The starting design is an 86-residue helical minibinder that sets its third and fourth helices against a pentapeptide repeat-containing protein from Streptomyces.

Target: MASNQPVSPSAGTPSDSSAGSGHPDSTGERTLDALELSDRAVARLGDALAALGITLPSLSIDLLSCSRPLGPRPLVELGRCNLETAAALTAALRRAAAQG

Starting binder: MSLEEALRRMRRIIEEIPEGLEEDPEAMREIRRLLAIAVRAARGTSLAARVTVINNLFNFALRIKKKFPEKARRIYRILYRKIKAL

Backbone model:
Amino acid sequence: MASNQPVSPSAGTPSDSSAGSGHPDSTGERTLDALELSDRAVARLGDALAALGITLPSLSIDLLSCSRPLGPRPLVELGRCNLETAAALTAALRRAAAQG
Amino acid sequence: MSLEEALRRMRRIIEEIPEGLEEDPEAMREIRRLLAIAVRAARGTSLAARVTVINNLFNFALRIKKKFPEKARRIYRILYRKIKAL
Repeated sequence: MASNQPVSPSAGTPSDSSAGSGHPDSTGERTLDALELSDRAVARLGDALAALGITLPSLSIDLLSCSRPLGPRPLVELGRCNLETAAALTAALRRAAAQG
Repeated sequence: MSLEEALRRMRRIIEEIPEGLEEDPEAMREIRRLLAIAVRAARGTSLAARVTVINNLFNFALRIKKKFPEKARRIYRILYRKIKAL
């Protein structure tokens, strides 16, 4: 049934949920899951950077990567930053690499 | 209405109602109207795909709001940030 039907989740698409209703809702749910995963990753990265005094002003989710027709491939958009921010990030990364 | 004007008006609504925007039916209806305008105005520009996805997710959140109000609220918060960044 249904062109573009999302593949039912598991086992030979078993379940049930696909039963009958396997359908646009499960594509929307995968998009939401990807958005939530991306939003959490952005928050965690932002917090780690802030702990080092670094702000990436355009750090954000990449909506298009979460909404692809063939399924989400979530990405984080790091955005652009000025040279001072890039230098601070470089120094922090070099300190971490030297410690490890 | 131009794409820039539609985006500016949506940004203003979001900024004027910083809490509980999704519980204001007039504001939500106006954002939905402005998003539809923005989709049409963005055709052929580099913003077309992003505006279309934002519009689709906005409408999806409206469909699930009664059953899953917390999920809808989380989607709206993501979308408000993306609209303001456009």

On binder helix 3, A49, R50, V53 and I54 cover the patch around target L63 and L64, while L57 and F60 lie along the target helix carrying L32 and L35. Binder helix 4 meets that helix too, with salt bridges to its E36 and D39.

All structures and binding outcomes here are computed, not measured. Each design is ranked against the best so far, the incumbent, and edits always refer to the binder.

## Design 1: K71W

K71W is predicted to hurt binding. K71, on helix 4, rests against target L32, with acidic D33 and E36 nearby. The tryptophan variant cannot be placed reliably, but a bulky neutral ring plausibly suits those surroundings less than a flexible cation.

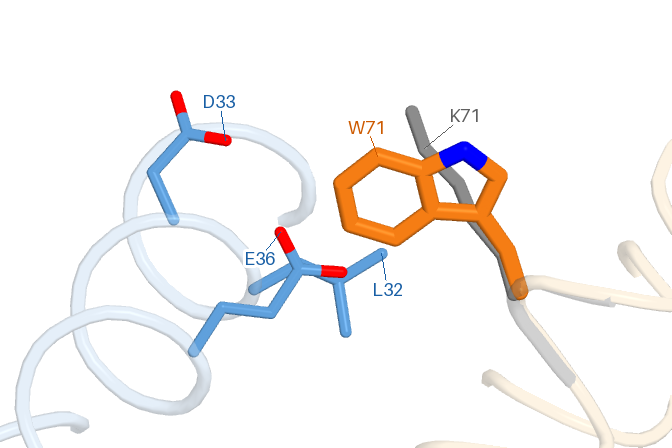
K71W overlaid on the earlier pose near target L32, D33 and E36, with the old side chain gray, the new one orange and target residues blue. Dashes in these pictures mark polar contacts in a single prediction; only those that persist from model to model count as bonds in the text.

## Design 2: V53L+K82W

My read on the prediction for V53L+K82W: probably a loss in affinity. V53 nestles among target L63, L64 and S67, and K82 hydrogen-bonds to the backbone of target I61. No dependable pose remains. Crowding at 53 or loss of that bond could be responsible.

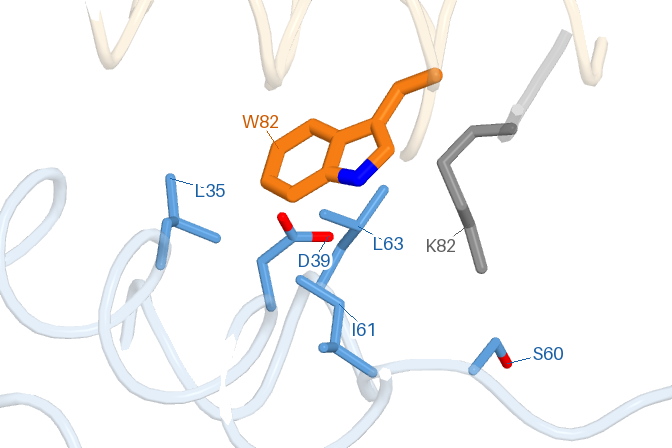
K82W beside target D39, S60 and I61.

## Design 3: I64V+I78N

Following I64V+I78N, the target is expected to be bound worse than by the incumbent. Binder I64 only grazes target L32, whereas I78 lies against target L35 and D39. I suspect the loss of hydrophobic surface at 78, though the edits are not separated and the new pose is uncertain.

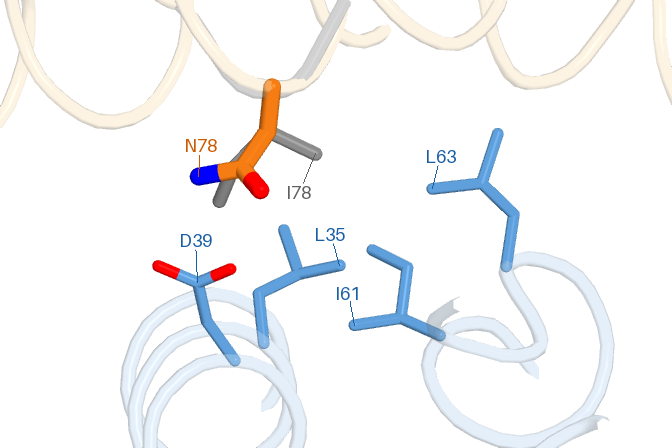
I78N overlaid on the earlier pose near target L35 and D39.

## Design 4: A49S

When modelled, A49S weakens binding. A49, on helix 3, touches target L64, and the serine version has no convincing placement. A hydroxyl is costly to bury against leucine without a hydrogen-bond partner, which may explain why such a small edit matters.

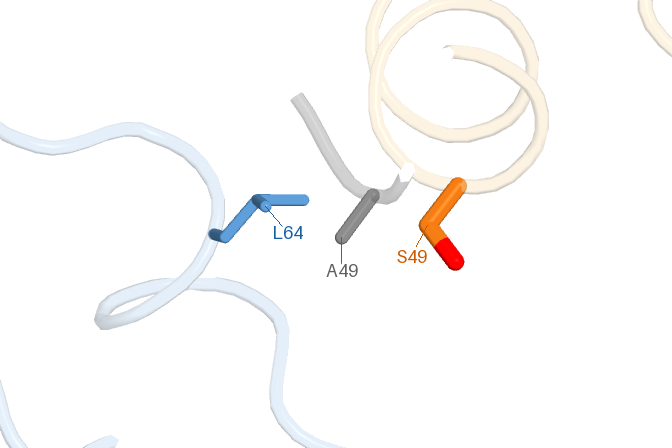
A49S next to target L64.

## Design 5: I54Y

I read I54Y as a large predicted loss in affinity. I54 meets target L63 in a simple aliphatic contact. Tyrosine is longer, flatter and polar at its tip, so it may not fit, but the modelled complex is too uncertain to show a clash.

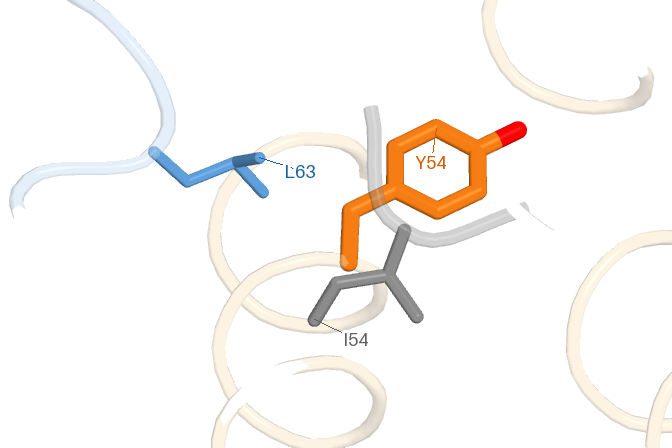
I54Y next to target L63.

## Design 6: V53G

With V53G, computed binding falls below the incumbent's. Glycine removes the side chain that sits among target L63, L64 and S67, and no clear pose emerges. It also tends to loosen helices, so both packing and helix 3 stability could suffer.

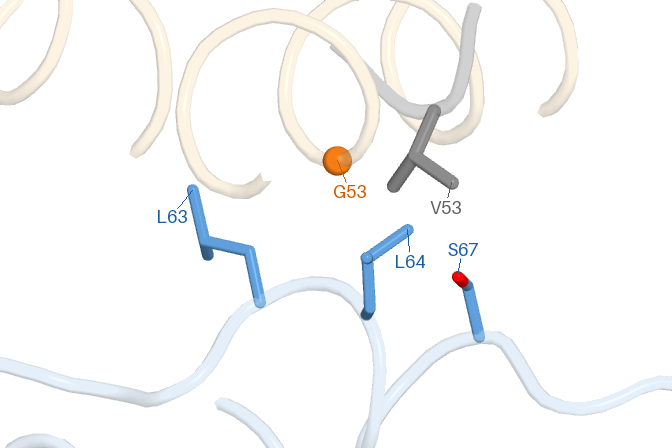
V53G with target L63, L64 and S67.

## Design 7: R50Y+V53Y

R50Y+V53Y is predicted to hurt binding badly. Both original residues touch target L64, and V53 also reaches target L63 and S67. The variant has no trustworthy pose. Aromatic rings a helical turn apart may be more than this patch can accommodate.

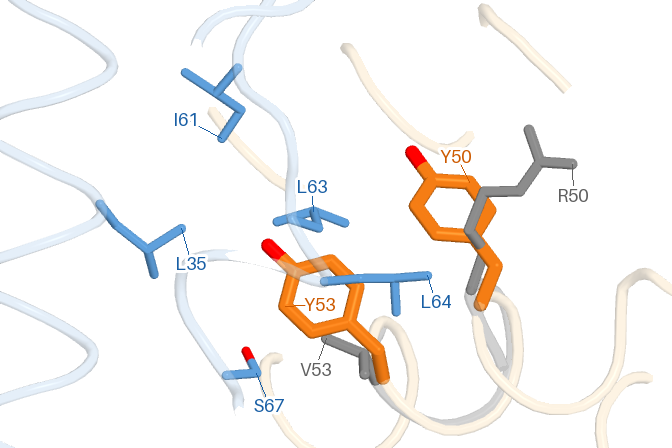
R50Y+V53Y overlaid on the earlier pose near target L63, L64 and S67.

## Design 8: F60E+Y76F

My read on F60E+Y76F: a large gain in predicted affinity, making this the incumbent. E60, on helix 3, lies against target G28 and L32 just as F60 does, and binder L57 and I64 now settle onto target L32 as well. Position 76 has no consistent target contact either way.

Removing the ring at 60 may let the helix seat more closely, with glutamate's methylenes preserving the contact. Y76F could also act through the binder's fold, so neither edit gets sole credit.

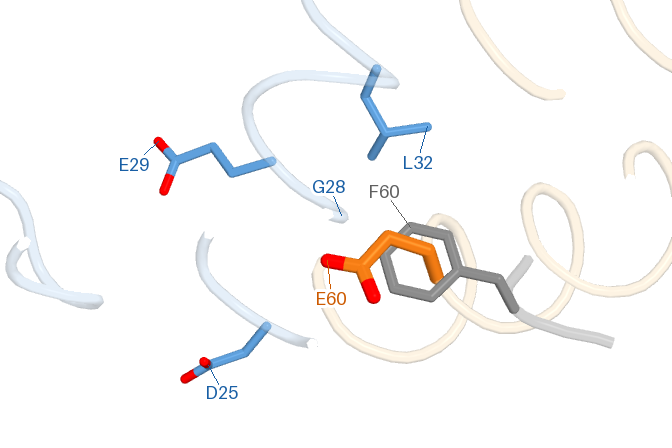
F60E among target D25, G28, E29 and L32.

## Design 9: M28K+E60D

Following M28K+E60D, the target is expected to be bound far worse. E60 lies on target G28 and L32, while binder M28, on helix 2, makes no lasting contact. Aspartate may be too short and a poorer helix former, or lysine may disturb the fold. Without a reliable pose, I can't choose.

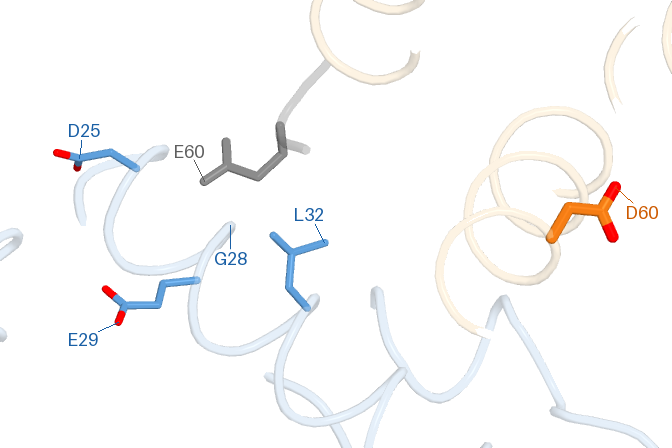
E60D overlaid on the earlier pose near target G28 and L32.

## Design 10: F68K+Y80F

In the model, F68K+Y80F helps binding, and both edits carry forward. F68, in the loop before helix 4, has no regular partner on the target, but K68 forms a salt bridge with target E29. Position 80 stays out of contact.

Elsewhere, binder R74 gains packing against target E36, K71 loses its bridge to that residue, and E60 comes near the like-charged target D25. The new charge pair at 68 is the likeliest benefit, though it isn't tested alone.

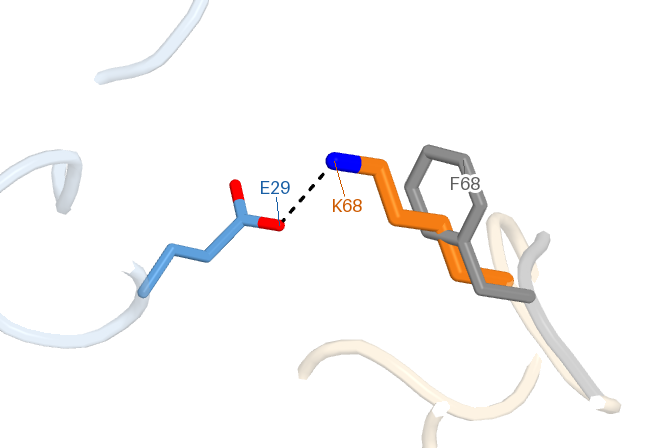
F68K beside target E29.

## Design 11: K71N+R74N

K71N+R74N looks like a large loss in computed affinity. In the incumbent, K71 pairs with target E29 and D33, and R74 with target E36. The variant cannot be positioned with confidence. Short, neutral asparagines presumably lack both the reach and the charge for this acidic face.

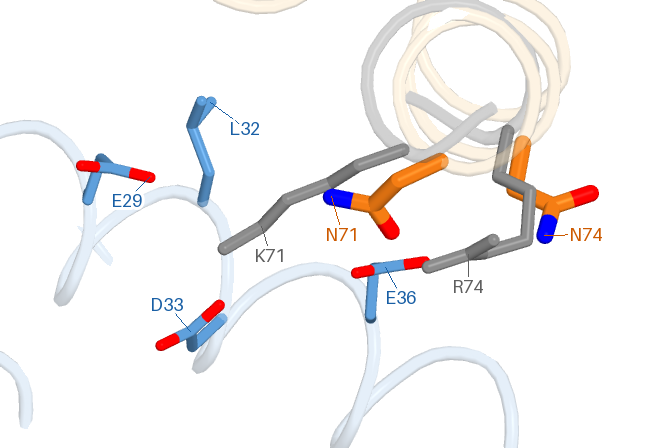
K71N+R74N overlaid on the earlier pose near target E29, D33 and E36.

## Design 12: K71E+R81H

After K71E+R81H, predicted binding is far weaker than the incumbent's. K71E puts an acid where lysine pairs with target E29 and D33. R81H replaces the partner of target D39 with a shorter, mostly neutral residue. The pose is unresolved, but repulsion and lost pairing are reasonable suspects.

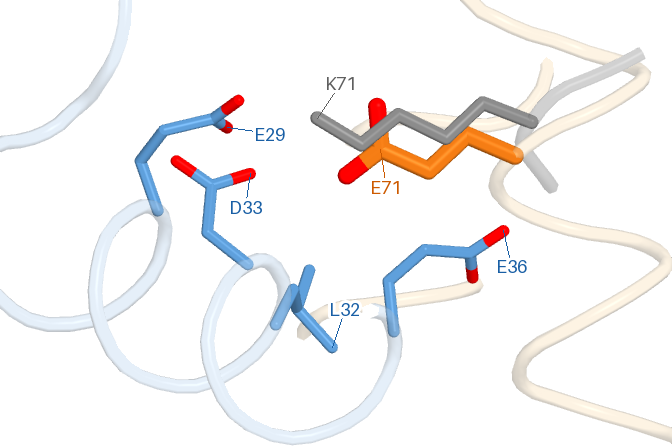
K71E near target E29, D33 and E36.

## Design 13: I75W+I78N

Modelling I75W+I78N shows binding much reduced. Together, these helix 4 isoleucines cover target L32, L35, E36 and D39. In the variant the binder shifts: W75 lies on target E29 and L32 and hydrogen-bonds to D33, while N78 touches target L35 and hydrogen-bonds to D39.

Binder K67 and K68 gain bridges to target D25, but L57 leaves target L35 and I64 leaves target L32. Apparently the new polar contacts don't repay the disrupted hydrophobic fit.

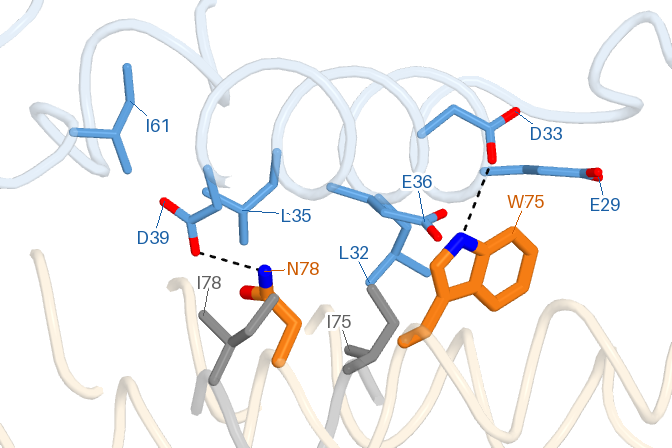
I75W+I78N with target E29, L32, D33, L35 and D39.

## Design 14: E60R+R63Q

My read on E60R+R63Q: probably no real difference in predicted affinity, so the incumbent stays. R60 keeps the contact with target G28 and L32 and removes the like-charge approach to target D25, but Q63 gives up binder R63's bridge to that aspartate.

Binder K71 also regains its bridge to target E36, while L57 loses packing. These effects may cancel. Position 60 seems not to need a negative charge.

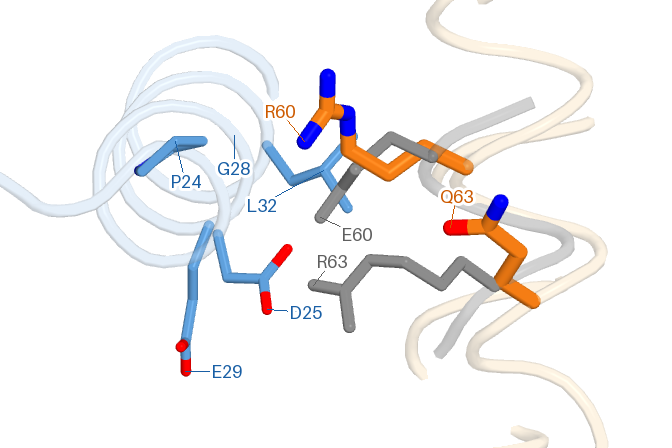
E60R+R63Q near target D25, G28 and L32.

## Design 15: L57S

Following L57S, the target is expected to be bound better, and this design becomes the incumbent. L57, in the middle of helix 3, presses against target T31, L32 and L35, which serine only brushes.

Binder R50 gains contact with target L63 and K71 with target E36, while V53, I64 and R74 each lose some packing. The contacts don't clearly explain the gain. Perhaps a smaller residue lets the surrounding interface settle more comfortably.

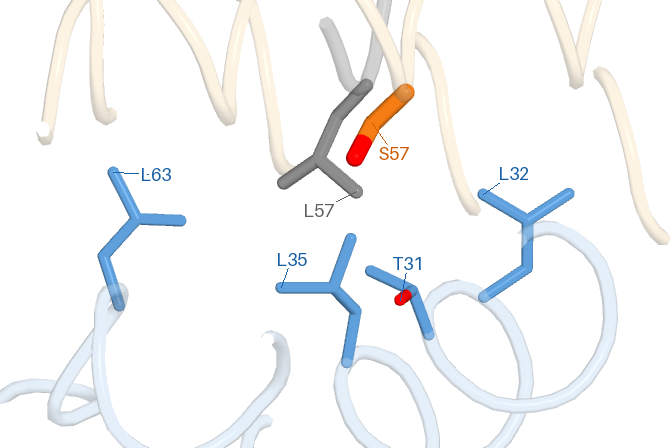
L57S facing target T31, L32 and L35.

## Design 16: A49L+V53Y

A49L+V53Y sharply weakens computed binding. L49 still touches target L64, and Y53 adds target T31 and C66 to valine's contacts with L63 and S67. However, binder R50 comes off target L64, and K71 trades packing on target E36 for a bridge to E29. The added bulk may spoil the overall seating even though tyrosine touches more.

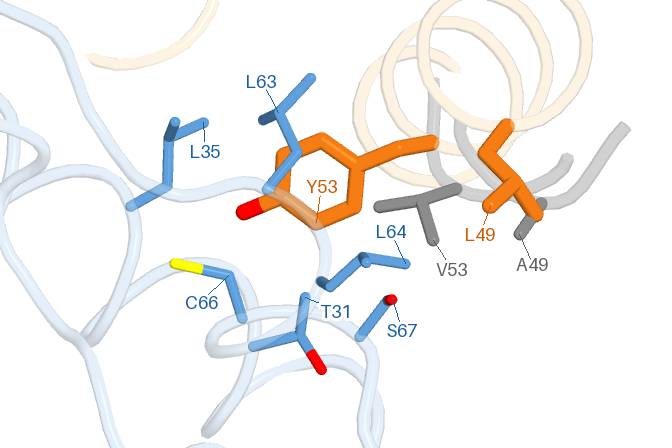
A49L+V53Y with target T31, L63, L64, C66 and S67.

## Design 17: R74M+L79V

I read the prediction for R74M+L79V as a probable loss in affinity. M74 lies against target E36 but cannot keep arginine's salt bridge, and V79 loses leucine's faint contact with target L35. Binder K71, I75 and K82 pick up hydrophobic contacts, apparently without compensating. I suspect the missing charge, although L79V may contribute.

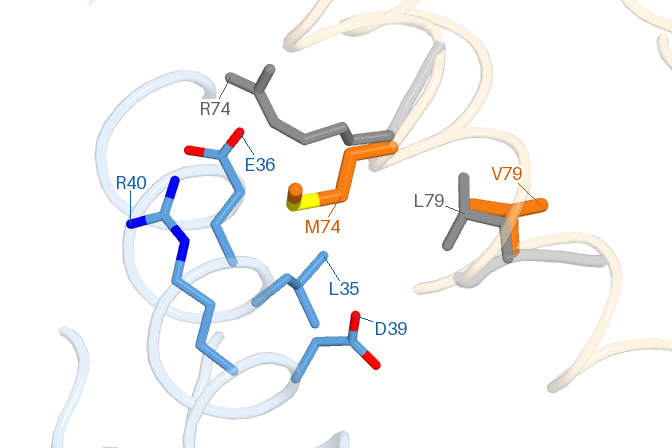
R74M+L79V near target L35 and E36.

## Design 18: K71I

With K71I, the target is predicted to be bound far worse than by the incumbent. K71 now bridges to target D33 and E36, which isoleucine cannot do, and no credible pose results. Every design replacing this lysine, whether with W, N, E or I, ranks lower, suggesting that its positive charge matters.

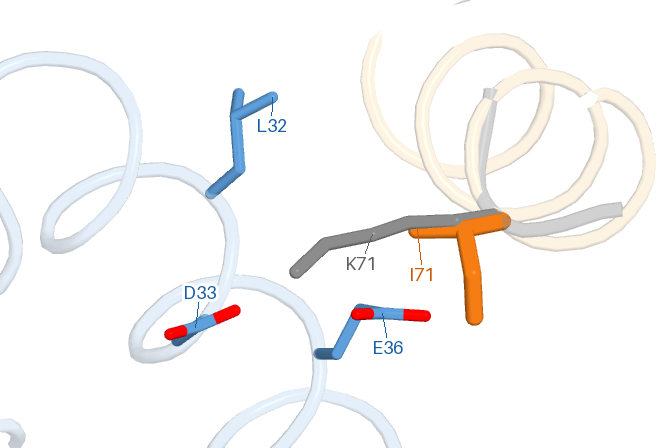
K71I overlaid on the earlier pose near target L32, D33 and E36.

## What the predictions favor

The best overall is design 15, which carries F60E+Y76F, F68K+Y80F and L57S. It ranks far above the start and has a confidently predicted interface.

Final binder: MSLEEALRRMRRIIEEIPEGLEEDPEAMREIRRLLAIAVRAARGTSLAARVTVINNSFNEALRIKKKKPEKARRIFRILFRKIKAL

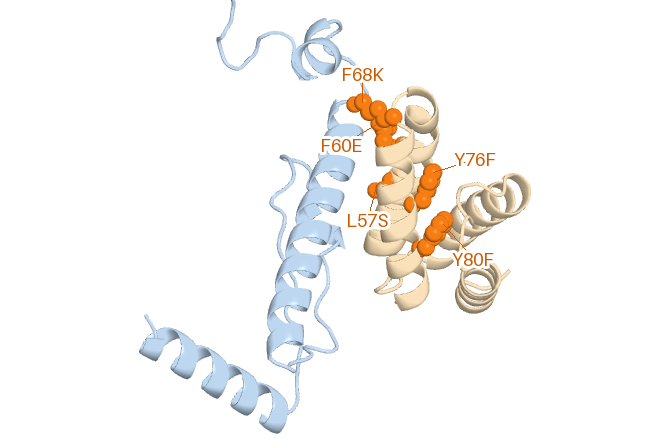
The final complex, with the target pale blue, the binder pale orange and side chains that differ from the start as orange spheres.

Against target L63 and L64, the predictions favor compact hydrophobic residues, binder A49, V53 and I54, with R50 lying alongside. Designs that add bulk here, put serine at 49 or strip position 53 to glycine all fare worse. On helix 4, they favor isoleucine at 75 and 78, over target L32 and L35 respectively.

The target's acidic residues call for long, positive side chains. Binder R63 pairs with target D25, K68 with E29, K71 with D33 and E36, R74 with E36, and R81 with D39. Binder K82 adds a hydrogen bond to the backbone of target I61. The evidence is firmest for K71, since the others change only in combination. Avoid neutralizing or reversing the helix 4 charges.

In the middle of helix 3, serine is favored over leucine at 57. Position 60 appears to suit a long, flexible polar residue, E or R, better than F or D, though those comparisons involve paired edits. Extra contacts alone are a poor guide: the predictions favor side chains that let both helices sit against the target with their charges paired.